Mutating a nanobody against a DUF930 domain-containing protein

The starting design is a nanobody modelled against a DUF930 domain-containing protein from Hyphomicrobiales, with its CDR3 lying across the target's helices and an adjacent strand. All structures and binding effects here are predictions from computer models, not measurements. Residues are numbered sequentially along each chain, not by an antibody scheme.

Target: MKYASCPFAAGFIYIIATTNVFAINALETQQLEQLDTQTRLEQRCDIEAMERLHKDTKWSPDKVLAYAYSDPKTGHHSIKAEGAAFRAKGKWYHLSYNCIAEDNHITIKSFDYKIGKLIPRKNWEKHYLVP

Starting design: EVQLVESGGGLVQPGGSLRLSCAASGVDYIGYLIGWFRQAPGKGREFVATHYHLPHYQRTNYADSVKGRFTISRDNAGNSVYLQMNSLRAEDTAVYYCLFRDLGFYSRPGRLMYWGQGTQVTVSS

In CDR3, Tyr106 and Leu112 rest on the target's helical Glu28 and Ile47, while Asp102 and Gly104 bond to its strand at Lys63 and Val64. In CDR2, Tyr52 and Arg59 engage the target's Thr39 and Glu42, and Leu54 and His56 meet its loop residue Tyr67. Each step makes one mutation in the template, the best design so far.

Step 1 is H56Y, which, relative to the template, seems to disfavor complex formation in the model. The CDR2 histidine packs on target Tyr67 and hydrogen-bonds to its backbone. Tyrosine instead lies against the target's Ala68, Tyr69, Ser70 and His127, which apparently does not make up for the lost hold on Tyr67. The template keeps His56.

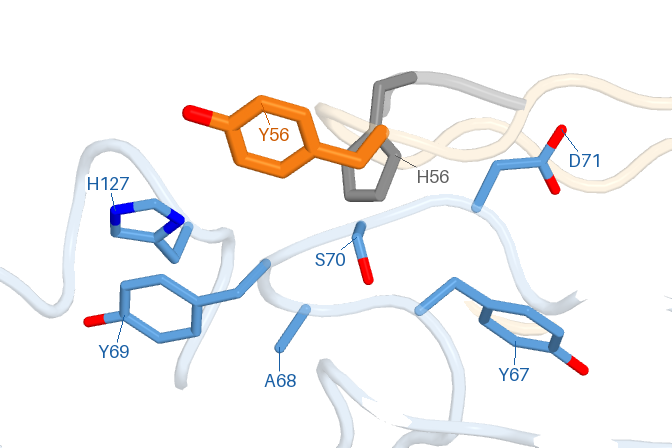
H56Y near target Tyr67 to Asp71 and His127, with the old side chain gray, the new one orange and target residues blue. Only one of the repeated predictions is pictured each time, with dashes for its possible hydrogen bonds; a bond that most other predictions lack is treated as absent in the text.

Step 2 is G110S, which in this binder does not alter predicted binding. Glycine in CDR3 only grazes the target's Leu27 and Gln31, whereas serine touches and hydrogen-bonds to its Glu28. A new bond may gain little when both partners must give up water to form it. Gly110 stays.

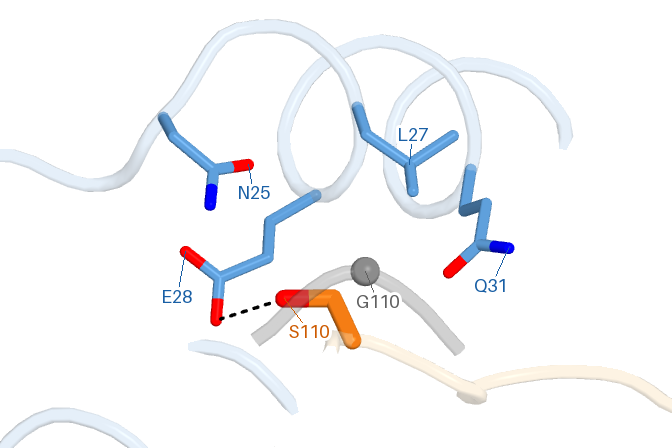
G110S with target Asn25, Leu27, Glu28 and Gln31.

Step 3 is F105H, and its likely effect is that binding gets neither stronger nor weaker. This CDR3 phenylalanine merely brushes the target's Met50, Asp62 and Lys63, and histidine just reaches Lys63. Neither ring does much in this pose, and the template is unchanged.

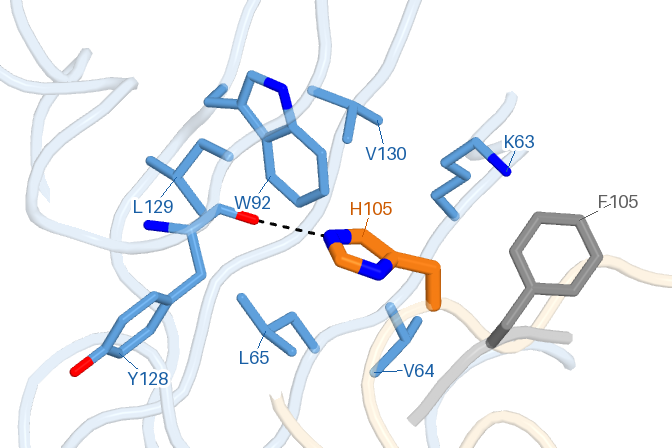
F105H, with the old binder laid onto the new pose, near target Lys63, Val64, Leu65 and Tyr128.

Step 4 is L54T, a predicted gain for binding. Both side chains pack on target Tyr67 from CDR2, and elsewhere the binder's Arg108 now meets target Glu51. A smaller, more polar residue may suit this loop better, though the local contacts do not show why. L54T joins the template.

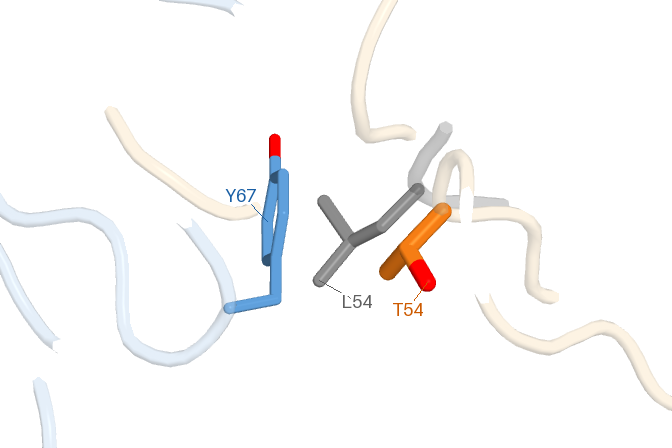
L54T beside target Tyr67.

Step 5 is L112F, whose computed affinity is lower than the template's. Here the CDR3 leucine packs on the target's Glu28 and Gln31. Phenylalanine also reaches its Leu32 and Ile47 and adds a backbone hydrogen bond to Gln31, but the binder's Gly104 loses its backbone pairing with target Val64. The bulkier ring may fit at the expense of the rest of CDR3. Leu112 stays.

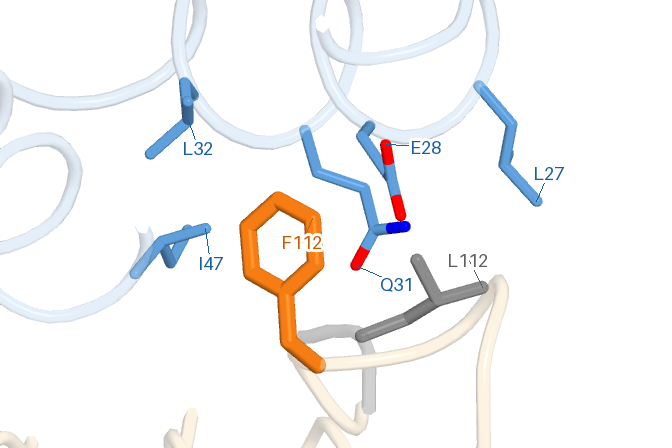
L112F among target Leu27, Glu28, Gln31, Leu32 and Ile47.

Step 6 is Y52F, which in the model strongly disfavors complex formation relative to the template. The CDR2 tyrosine packs on the target's Thr39 and Glu42 and hydrogen-bonds to the latter. Phenylalanine touches Glu42 and Tyr67 but has no hydroxyl, so it probably covers the carboxylate without satisfying it. The template keeps Tyr52.

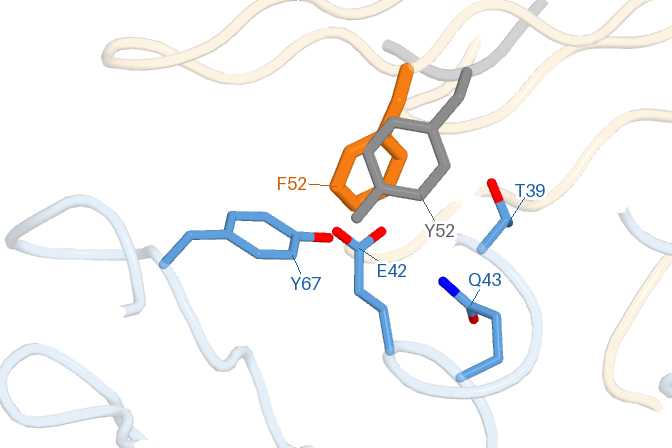
Y52F with target Thr39, Glu42, Gln43 and Tyr67.

Step 7 is Y29D, which is predicted to boost binding. Neither residue at this CDR1 position keeps a steady target contact, so any benefit is probably indirect. The binder's Tyr106 gains a backbone pairing with target Asp62, while its Arg108 leaves target Glu51. Y29D is carried forward with L54T.

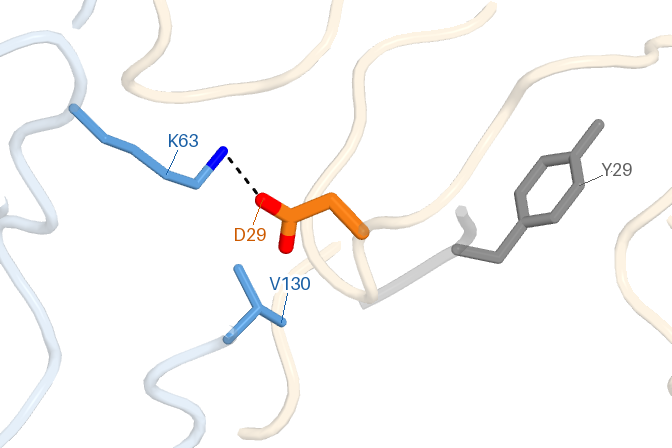
Y29D, with the old binder laid onto the new pose, near target Lys63 and Val130.

Step 8 is H53P, and the likely effect is that binding gets much weaker. The histidine has no lasting target contact, and proline only skims target Tyr128. Yet the pose shifts, and the binder's Tyr52 and His56 lose their packing on target Thr39 and Tyr67, respectively. Proline's rigid backbone probably distorts CDR2. His53 stays.

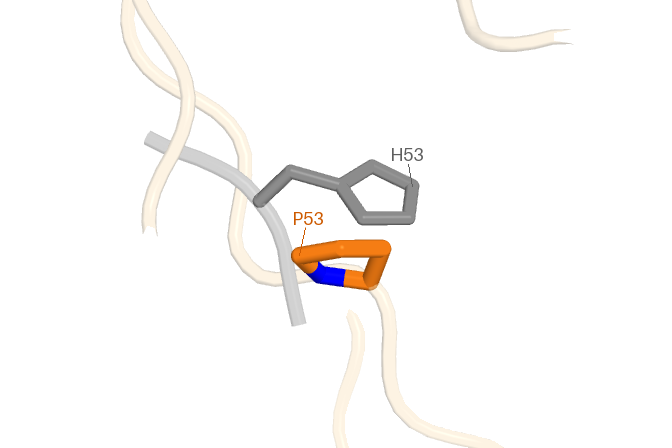
H53P, with no target residue close enough to draw.

Step 9 is L112F on the updated template, a predicted loss for binding. Leucine now packs on the target's Glu28, Gln31, Leu32 and Ile47, with a backbone hydrogen bond to Gln31. Phenylalanine loses Gln31, and the binder's Phe105 and Tyr106 let go of target Asp62. As in step 5, the ring seems to loosen CDR3's hold on the strand, and leucine is kept.

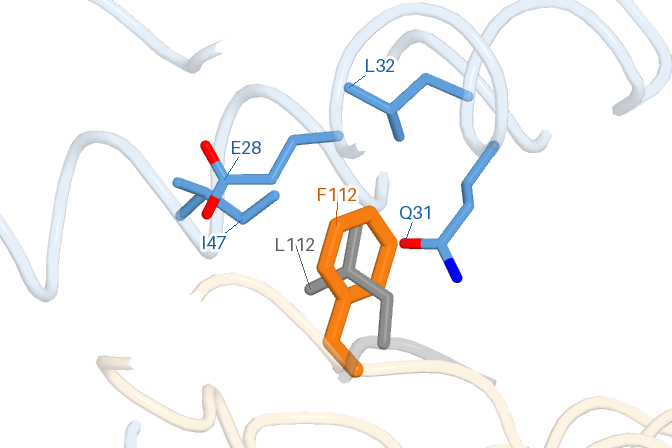
L112F among target Glu28, Gln31, Leu32 and Ile47.

Step 10 is G31N, whose computed affinity is higher than the template's. Glycine in CDR1 scarcely reaches target Tyr67, whereas asparagine hydrogen-bonds to it and packs on target Leu65. The short amide appears to fill a gap while offering a polar partner. Elsewhere the binder's Leu103 and Gly104 engage target Gln43 and its Arg108 regains target Glu51, though its Leu33 loses packing. G31N joins the template.

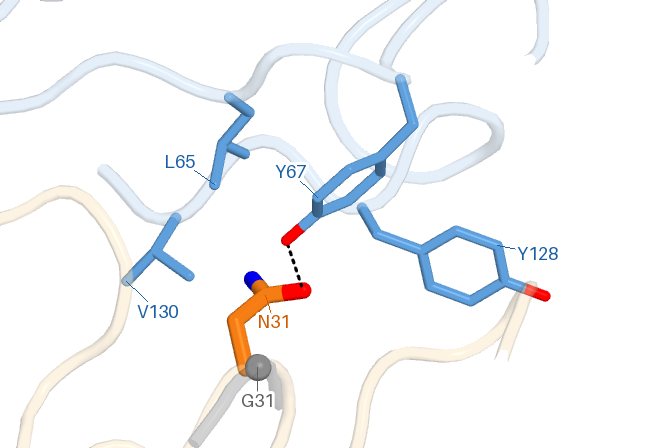
G31N with target Leu65, Tyr67, Tyr128 and Val130.

Step 11 is Y106P, which seems to strongly disfavor the modelled complex relative to the template. The tyrosine packs on the target's Glu28, Ile47, Met50 and Glu51, hydrogen-bonds to those glutamates and pairs its backbone with Asp62. Proline makes only glancing contact with Met50 and Asp62. Losing the aromatic ring, hydroxyl and backbone NH together probably removes a central anchor. Tyr106 stays.

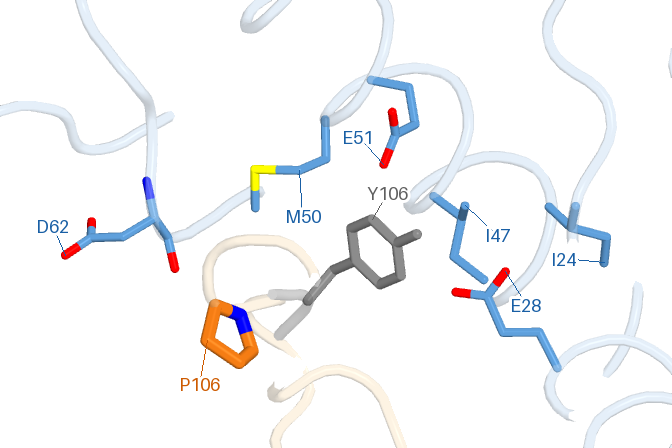
Y106P with target Glu28, Ile47, Met50, Glu51 and Asp62.

Step 12 is R108T, which sharply reduces predicted binding. The CDR3 arginine lies against the target's helical Glu51 and His54, forming a salt bridge to the first and a hydrogen bond to the second. Threonine holds no steady contact, presumably because it lacks the reach and the charge. The template keeps Arg108.

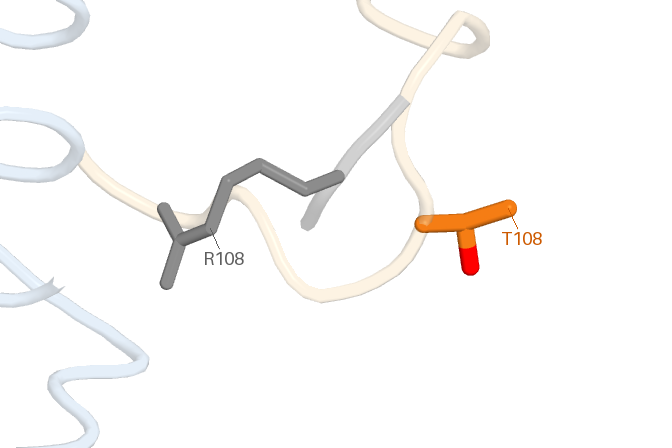
R108T, with the old binder laid onto the new pose and no target residue close enough to draw.

Step 13 is F105V, and the likely effect is that binding gets weaker. In this template phenylalanine packs on target Asp62, but valine sits on target Lys63 instead. The binder's Tyr106 loses its backbone pairing with Asp62, and its Leu103 and Gly104 leave target Gln43. The ring may help seat this stretch of CDR3, and it is retained.

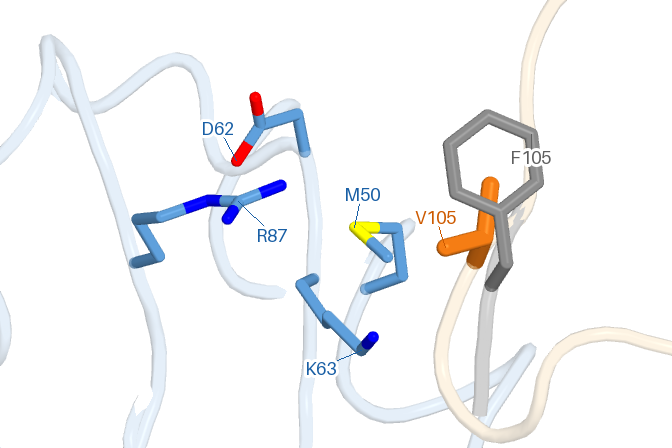
F105V with target Met50, Asp62, Lys63 and Arg87.

Step 14 is Q58G, a large predicted loss for binding. Neither residue stays in touch with the target, so direct contacts do not explain it. The neighboring binder Arg59 loses a salt bridge to target Asp36, hinting that glycine's flexibility unsettles CDR2. Gln58 stays.

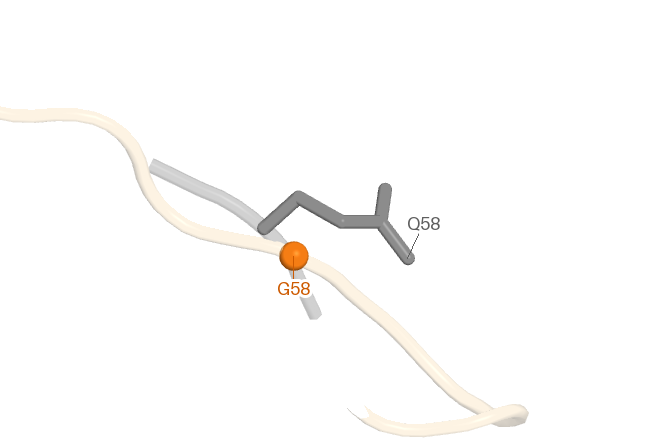
Q58G, with no target residue close enough to draw.

Step 15 is F105H on the current template, and its computed affinity is far lower. Phenylalanine packs on target Asp62, while histidine only brushes Asp62 and Lys63. The same mutation was neutral in step 3, when phenylalanine was barely engaged, so there may now be more to lose. This small contact change does not fully explain so large a drop. Phe105 stays.

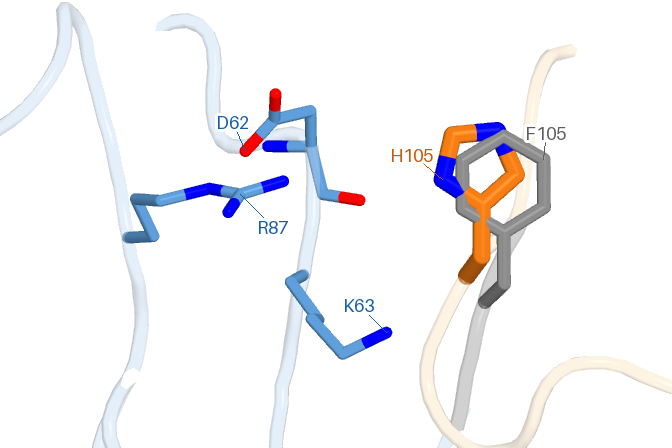
F105H with target Asp62, Lys63 and Arg87.

The best design overall carries Y29D, G31N and L54T. It is predicted to bind far better than the start, and its interface is modelled with confidence.

Final design: EVQLVESGGGLVQPGGSLRLSCAASGVDDINYLIGWFRQAPGKGREFVATHYHTPHYQRTNYADSVKGRFTISRDNAGNSVYLQMNSLRAEDTAVYYCLFRDLGFYSRPGRLMYWGQGTQVTVSS

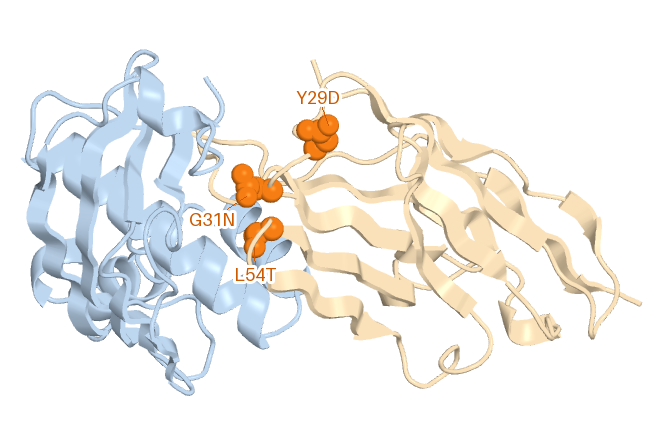
The whole final complex, with the target pale blue, the binder pale orange and the side chains that differ from the start as orange spheres.

Against this target, the predictions favor a CDR3 that holds the helices and the strand together. That means Tyr106 across the target's Glu28, Ile47, Met50 and Glu51, a long, positive Arg108 at its Glu51 and His54, and leucine rather than phenylalanine at binder position 112. Phe105 is preferred once it packs on target Asp62, with the nearby backbone free to pair with the strand. In CDR2, the hydroxyl of Tyr52 should meet target Glu42. Around target Tyr67, the models favor modest polar side chains: the binder's Asn31, Thr54 and His56. Away from direct contact, they prefer aspartate to tyrosine at binder position 29. They warn against proline at binder positions 53 and 106, glycine at 58, and larger rings that gain new contacts at the cost of existing hydrogen bonds.